Student: The target is a putative orfan from Tupanvirus, with this sequence: MEKFPEDFTAEALRNKLDGSTDKCLSKYREKIYNGFKCATTNYFEIHIDKDYSDYINHLMNRELRQVGLQGQINVRIEEYIVGGENDPEFQEFTERYLIIKPLKID

The starting nanobody is: QVQLQESGGGLVQAGGSLRLSCKASGIILDELVNTWYRQAPGKERELVALILPSGNTYTVDSVKGRFTISRDNVQNTVYLEMNNLKPEDTAVYYCNARRRSLGEDYWGQGTQVTVSS

This is the structural model for those sequences.
């Protein structure tokens, strides 16, 4: 390759990042709203993958605050008994959640 | 109302295959840990396989390589593909969906799998 193609630019790279962020926010807005529809208490939670970064959480919280809500990332360990009756053993699994609840009123 | 409904059980010869299904209503399965358990007569209920909200899976050693758990999030259904079945796999198979942080623990009514020699 004698030179970079004309589409290898800072603007093109920046546009990839902006598009990825918008897709991630759209994905999690939908998950949050579906979780809200199923909620039976004054808070609910959804599962989040690694693409829900601290930066995404910052942007999402700007939207959530406009409707009086906040989102907090919570990492949990789930434990299961997987051994036999006479030889029990445990397996641990780590999963990430976003807890959505009303903003504290003071 | 939350419901888990298992299907796909039955009688099959050793070496055969079955696919169990667990369709959920009233909950979104990919927000909970989904687990297949089994209970043979006179034995304790035991975990067979699980699938996490992330889609990651775990299968116990006794059935590893023969059983596969999967989930269809559009159909809100979890599956257990069972291959190379053996008489010792004979049991009632139960679907479970659990989220401990919210005190949620849901069970299906079970489906019988019988493997003849």
């Amino acid at each position: 390759m004698e030179k970079f193609p004309e589409d290898f630019t800072a603007e093109a790279l920046r546009n990839k990042l902006d598009g990825s962020t918008d897709k991630c926010l759209s994905k999690y807005r939908e998950k949050i709203y579906n979780g809200f529809k199923c909620a039976t208490t004054n808070y609910f939670e959804i599962h989040i993958d690694k693409d829900y970064s601290d930066y995404i959480n910052h942007l999402m919280n700007r939207e959530l605050r406009q409707v009086g809500l906040q989102g907090q990332i919570n990492v949990r360990i789930e434990e299961y008994i997987v051994g036999g009756e006479n030889d029990p053993e445990f397996q641990e699994f780590t999963e990430r959640y976003l807890i959505i609840k009303p903003l504290k009123i003071d | 109302q939350v419901q888990l409904q298992e299907s796909g059980g039955g009688l099959v010869q050793a070496g055969g295959s079955l696919r169990l299904s667990c369709k959920a209503s009233g909950i979104i399965l990919d927000e909970l840990v989904n687990t297949w358990y089994r209970q043979a007569p006179g034995k304790e209920r035991e975990l067979v396989a699980l699938i996490l909200p992330s889609g990651n899976t775990y299968t116990v050693d006794s059935v590893k390589g023969r059983f596969t758990i999967s989930r269809d999030n559009v159909q809100n259904t979890v599956y257990l593909e069972m291959n190379n079945l053996k008489p010792e796999d004979t049991a009632v198979y139960y679907c479970n969906a659990r989220r401990r942080s919210l005190g949620e623990d849901y069970w299906g009514q079970g489906t019988q799998v019988t493997v003849s020699s």

Tutor: All structures and outcomes here are computed predictions, untested by experiment.

Student: Numbering each chain sequentially, the first step is E31N in the binder's CDR1. What happens?

Tutor: It ranks far better and becomes the reference, the best design so far, on which the next step builds. The starting design has no reliable placement. Asn31 hydrogen-bonds to the backbone of target Glu45 and His47, nestles against Ile46 and Tyr97, and bonds to Tyr97 through its own backbone. A short, neutral amide probably suits this spot because it can both donate and accept hydrogen bonds.

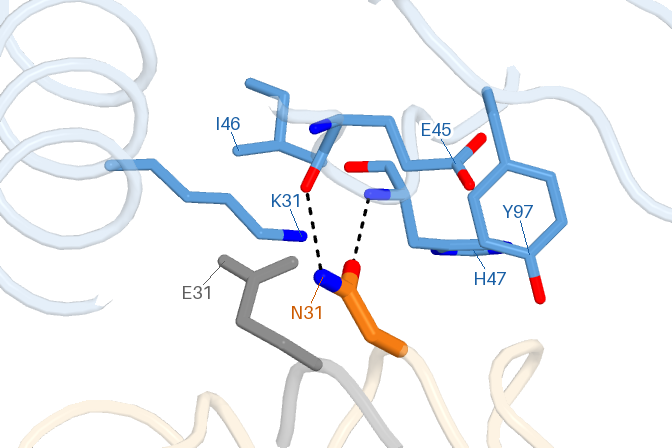
E31N, with the old side chain gray, the new one orange, and target Lys31, Glu45, Ile46, His47 and Tyr97 blue. Dashes in these pictures mark polar contacts in a single prediction; the description keeps to bonds found in a majority of the models.

Student: What about N31E with R100F in CDR3?

Tutor: The pair ranks far worse and is dropped. Binder Glu31 forms a salt bridge with target Lys31 but lacks asparagine's bonds to target Glu45 and Tyr97. Position 100 trades target Glu79 and Phe90 for Tyr80, and the pose shifts. The first step makes the reversal a likely culprit, though it is not isolated here.

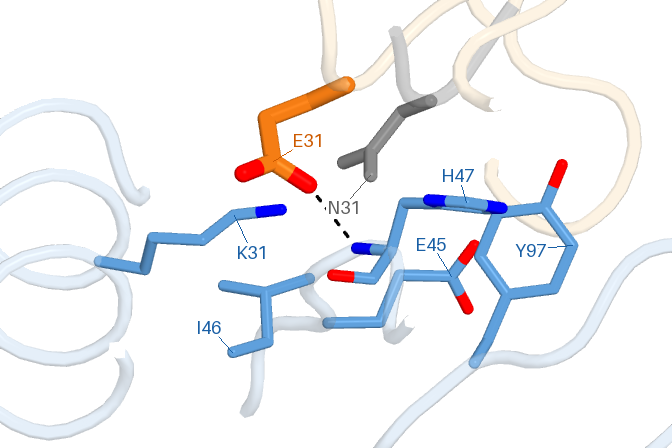
N31E beside target Lys31, Glu45, Ile46, His47 and Tyr97.

Student: And N56R in CDR2?

Tutor: The ranking is essentially unchanged, so the reference stays. Neither side chain keeps a lasting hold on the target, although binder Leu47 now meets target Val82.

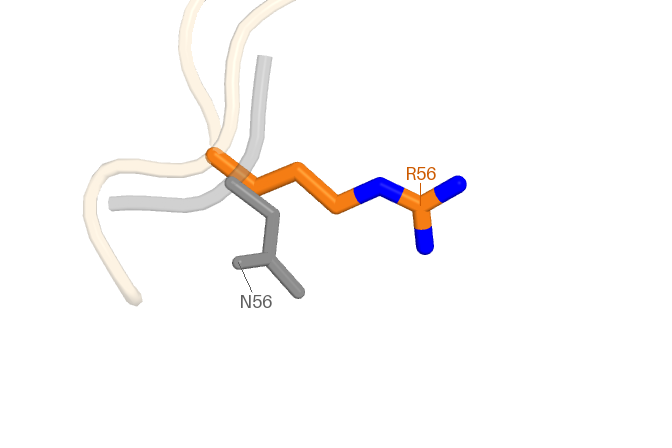
N56R, with no target residue near enough to draw.

Student: How does P53A in CDR2 fare?

Tutor: It is predicted to diminish binding sharply, so proline stays. Pro53 rests against target His47, Phe93 and Glu95, while alanine reaches only His47. The ring probably fills space between these residues and may also stiffen the loop.

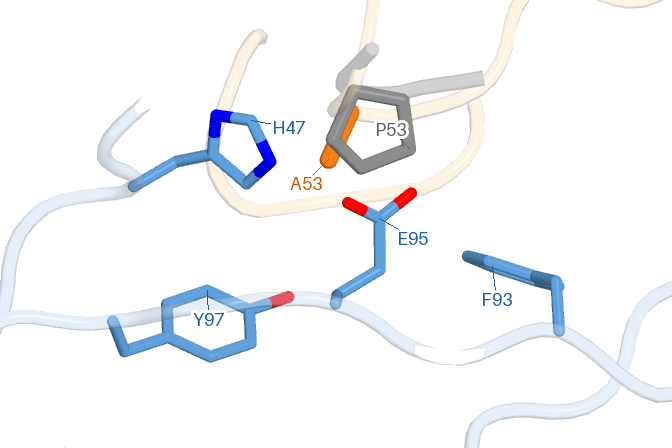
P53A among target His47, Phe93, Glu95 and Tyr97.

Student: Next door, what does S54D do?

Tutor: The predicted effect is neutral, and it is not kept. Ser54 grazes target His47, Asp49 and Glu95. Aspartate puts a negative charge near that glutamate, with no evident cost.

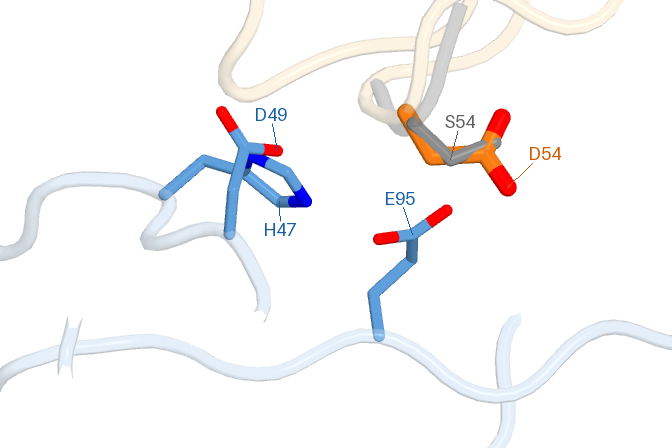
S54D near target His47, Asp49 and Glu95.

Student: What comes of D30K in CDR1?

Tutor: It is far inferior by the score and is discarded. Asp30 forms a salt bridge with target Lys31, whereas the lysine variant has no dependable placement. Replacing attraction with repulsion is a plausible cause.

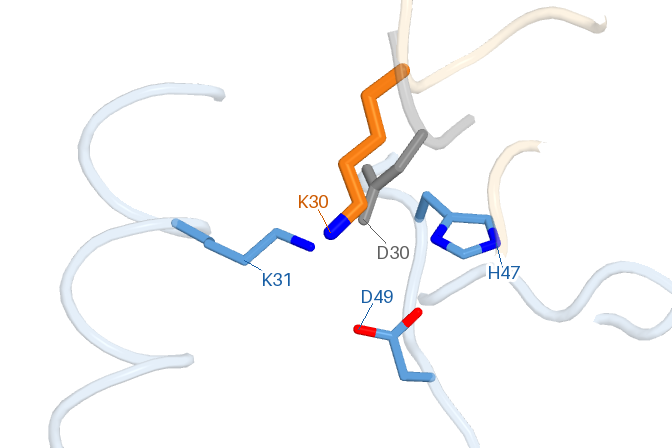
D30K with target Lys31, His47 and Asp49.

Student: And S54G together with R100I?

Tutor: This ranks better and becomes the reference. Arg100 lay against target Glu79 and Phe90, with a salt bridge to the former. Ile100 gives up the bridge, keeps both neighbors and adds target Ile81, so a branched hydrophobic group may suit this patch. Gly54 only skims target His47 and Asp49. Binder Asp30 gains a hydrogen bond and packing with target His47, while binder Pro53 loses target Glu95 and binder Ser101 loses a backbone bond to target Glu78. Neither mutation can take sole credit.

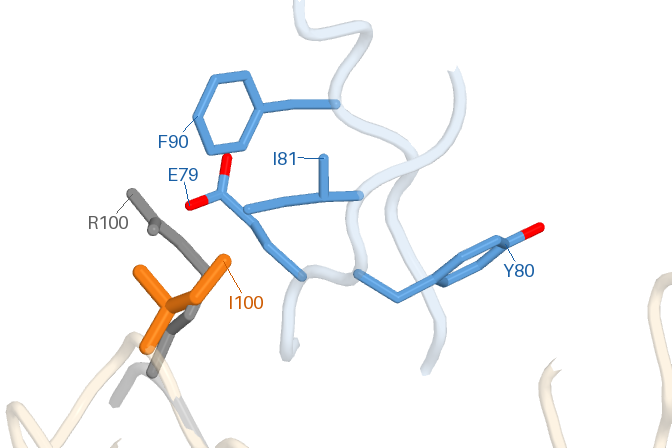
R100I beside target Glu79, Tyr80, Ile81 and Phe90.

Student: What does R98L in CDR3 do?

Tutor: Its predicted effect is strongly negative, so arginine remains. Arg98 leans on target Ile81, and with leucine the binder cannot be placed with confidence. That contact alone does not explain why a hydrophobic replacement does so poorly.

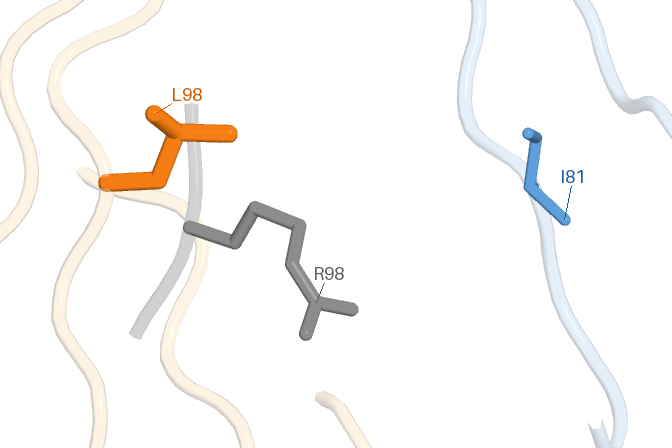
R98L next to target Ile81.

Student: How about L50M in CDR2?

Tutor: It ranks far worse, and leucine stays. Both side chains lie against target Tyr80, but binder Asp30 loses its hold on target His47. Leucine's branched shape may seat the binder better, though the local contacts show no clear cause.

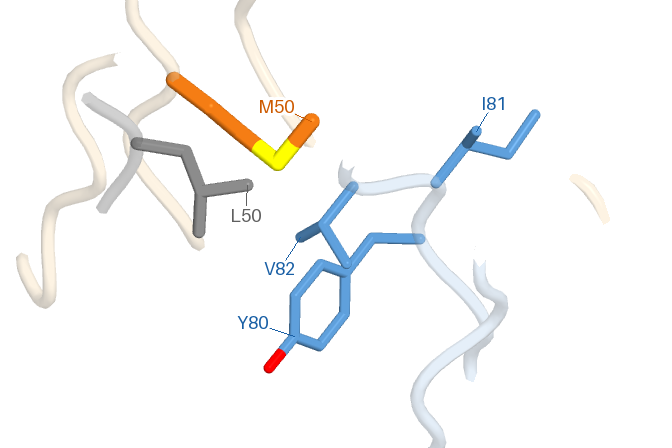
L50M with target Tyr80, Ile81 and Val82.

Student: And L50M combined with G26F in CDR1?

Tutor: That is inferior to the reference by the score, and neither is kept. Met50 still meets target Tyr80. Gly26 brushes target Cys38, and Phe26 brushes both Cys38 and Thr40, while binder Ile28 settles against that cysteine. The loss is smaller than with L50M alone, so Phe26 may partly compensate.

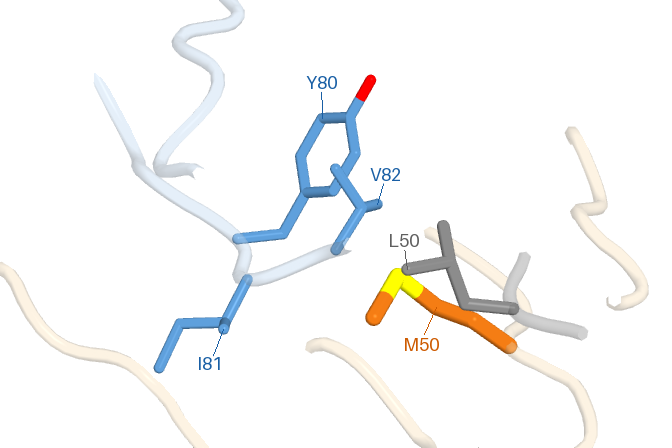
L50M in the paired mutation, with target Tyr80, Ile81 and Val82.

Student: What about V33Y in CDR1 with G54L?

Tutor: They are predicted to diminish binding greatly, so the reference holds. Val33 touches target Tyr80 and Phe93; tyrosine keeps Tyr80 but exchanges Phe93 for a hydrogen bond to the Ile81 backbone. Leu54 presses on target His47 and Asp49, while binder Asp30 loses His47 and binder Asn31 loses target Ile46. Added bulk at either site may displace CDR1.

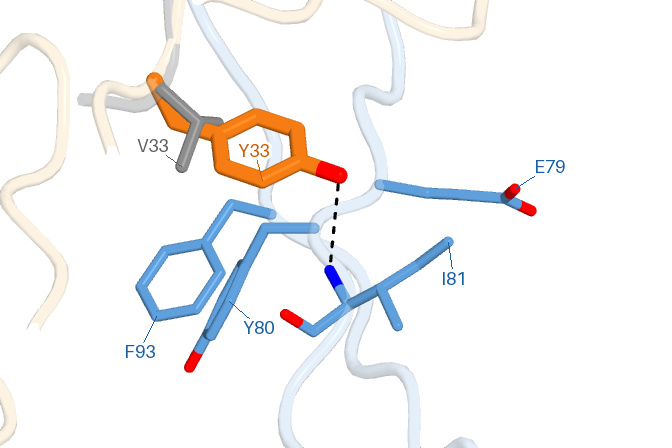
V33Y among target Glu79, Tyr80, Ile81 and Phe93.

Student: How do I28R in CDR1 and S101F in CDR3 fare?

Tutor: Together they rank far worse and are dropped. Position 28 moves from target Gly35 to Cys38. Ser101's hydrogen bond to target Glu78 gives way to phenylalanine lying against target Tyr43, Glu45, Arg76 and Ile99, with a backbone bond to Glu45. However, binder Asp30 loses target His47, and binder Asn31 loses its bond to target Glu45. The new contacts apparently cannot repay those losses.

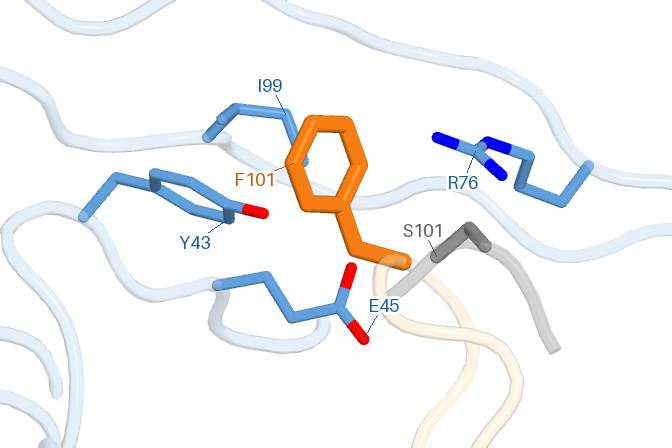
S101F, with the old binder laid onto the new pose, near target Tyr43, Glu45, Arg76 and Ile99.

Student: And D30N with G54P?

Tutor: The predicted effect is strongly negative, and both are discarded. Asn30 has a hydrogen bond to target Lys31 in place of the salt bridge, and touches target His47 without bonding to it. Pro54 adds packing against target His47 and Phe93. A need for negative charge at 30 would fit D30K too, but proline could also strain CDR2.

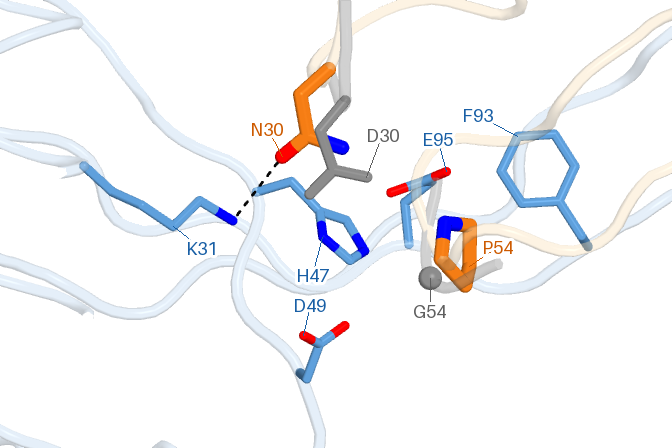
D30N and G54P with target Lys31, His47, Asp49, Phe93 and Glu95.

Student: What does N56R do on the present reference?

Tutor: It is predicted to boost binding, giving a new reference. Asn56 had no stable contact, and Arg56 only grazes target Tyr80 and Phe93. Binder Arg99, though, gains a salt bridge with target Glu78 and packing against Tyr97, so the benefit looks indirect. The same mutation was neutral before S54G and R100I, which suggests that its value depends on the surrounding sequence.

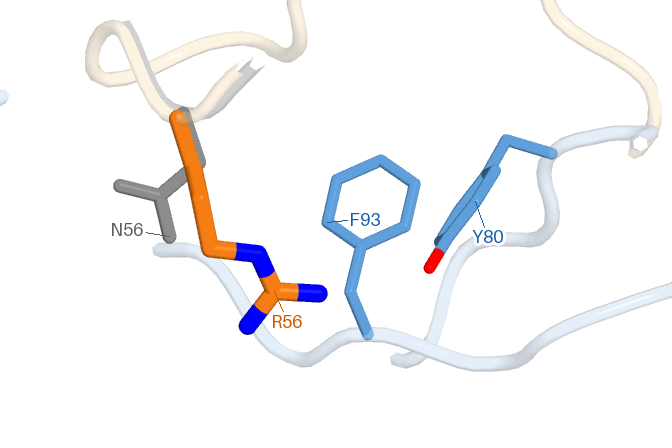
N56R near target Tyr80 and Phe93.

Student: What follows from G26D with L50G?

Tutor: The design is far inferior by the score and is set aside. Asp26 reaches target Thr40, but glycine has no side chain to cover target Tyr80 as Leu50 did. Binder Asp30 and Arg98 also lose target His47 and Ile81, respectively. A gap at 50 may loosen the wider interface.

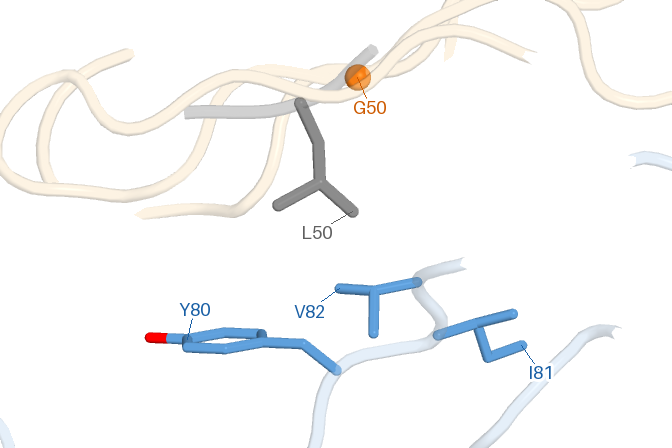
L50G beside target Tyr80, Ile81 and Val82.

Student: And R56L with Y58W, both in CDR2?

Tutor: This ranks worse, leaving the reference in place. Trp58 rests on target Val82 as tyrosine did, and Leu56 finds no lasting partner. Binder Arg99 loses the contacts that arrived with Arg56, and binder Asp30 loses packing against target His47. That fits an indirect role for Arg56, although tryptophan may contribute.

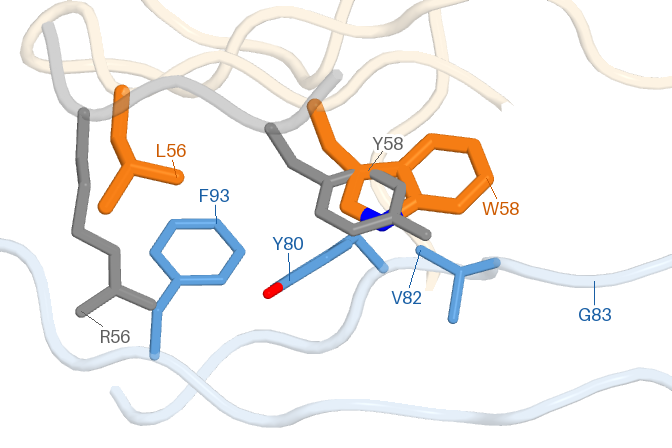
Y58W and R56L with target Tyr80, Val82, Gly83 and Phe93.

Student: How about L50Y with I100V?

Tutor: Binding is predicted to diminish greatly, so neither is kept. Tyr50 leaves target Tyr80 for Val82 and a hydrogen bond to the Ile81 backbone. The shorter Val100 loses target Ile81 and Phe90 and scarcely reaches Glu79. Binder Val33 and Glu44 also lose target Phe93 and Asn86, respectively. Either size change could spoil the hydrophobic fit.

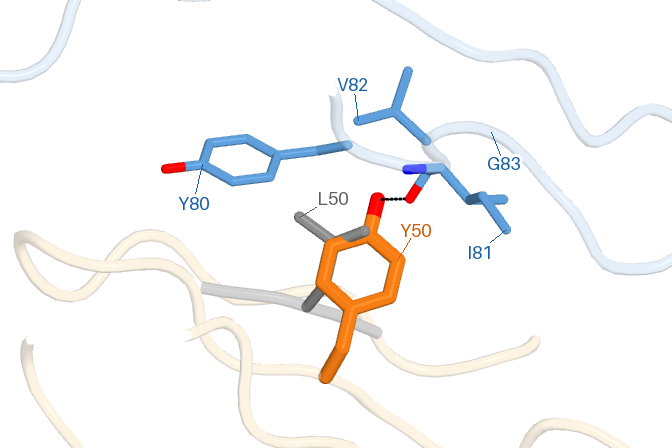
L50Y alongside target Tyr80, Ile81, Val82 and Gly83.

Student: What about L52F in CDR2 with Y58Q?

Tutor: They rank far worse and are dropped. Phe52 keeps leucine's contacts with target Tyr80 and Phe93 and adds Val82, while Gln58 leaves that valine to hydrogen-bond with target Gln91. Binder Asp30 loses target His47, and binder Val33 loses target Phe93. Reshaping CDR2 may again disturb CDR1.

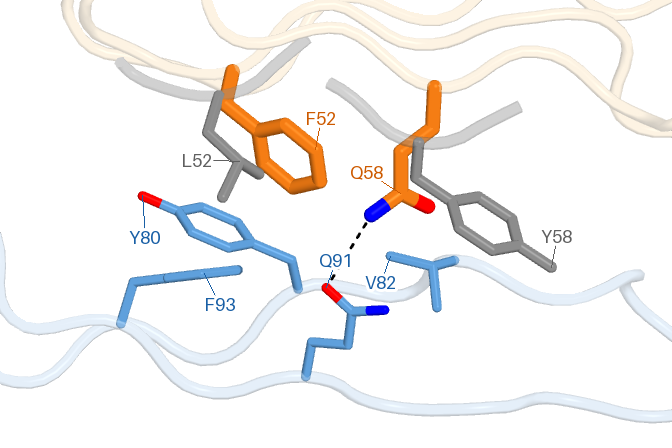
L52F and Y58Q among target Tyr80, Val82, Gln91 and Phe93.

Student: Which design is best overall?

Tutor: The one carrying E31N, S54G, N56R and R100I. It ranks far better than the start, and its predicted interface is moderately confident. Its sequence is: QVQLQESGGGLVQAGGSLRLSCKASGIILDNLVNTWYRQAPGKERELVALILPGGRTYTVDSVKGRFTISRDNVQNTVYLEMNNLKPEDTAVYYCNARRISLGEDYWGQGTQVTVSS

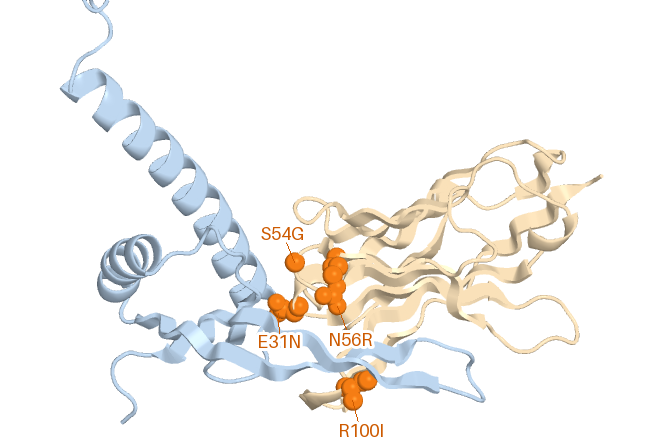
The whole final complex, with the target pale blue, the binder pale orange and side chains that differ from the start as orange spheres.

Student: So what does this target want from a binder?

Tutor: The predictions favor a polar anchor in CDR1: Asn31 bonding to the target's backbone at Glu45 and His47, and a negative Asp30 engaging target Lys31 and His47.

Beside it, they favor closely fitted hydrophobic side chains. Binder Val33, Leu50, Leu52 and Pro53 cover the target's Tyr80 and Phe93 patch, binder Tyr58 meets target Val82, and binder Ile100 reaches target Ile81 and Phe90. Support for several of these comes only from paired mutations.

They also favor keeping binder Arg98 against target Ile81, and binder Arg99 and Ser101 at target Glu78, with binder Arg56 apparently helping indirectly. Framework Glu44 and Arg45 meet target Asn86 and Glu85, but are never varied.

The predictions argue against a positive charge at binder position 30, glutamate at 31, trimming Pro53 or replacing Leu50, and more tentatively against bulk at 33, 52, 54 or 101. Designs that gain contacts while loosening the CDR1 anchor consistently rank worse.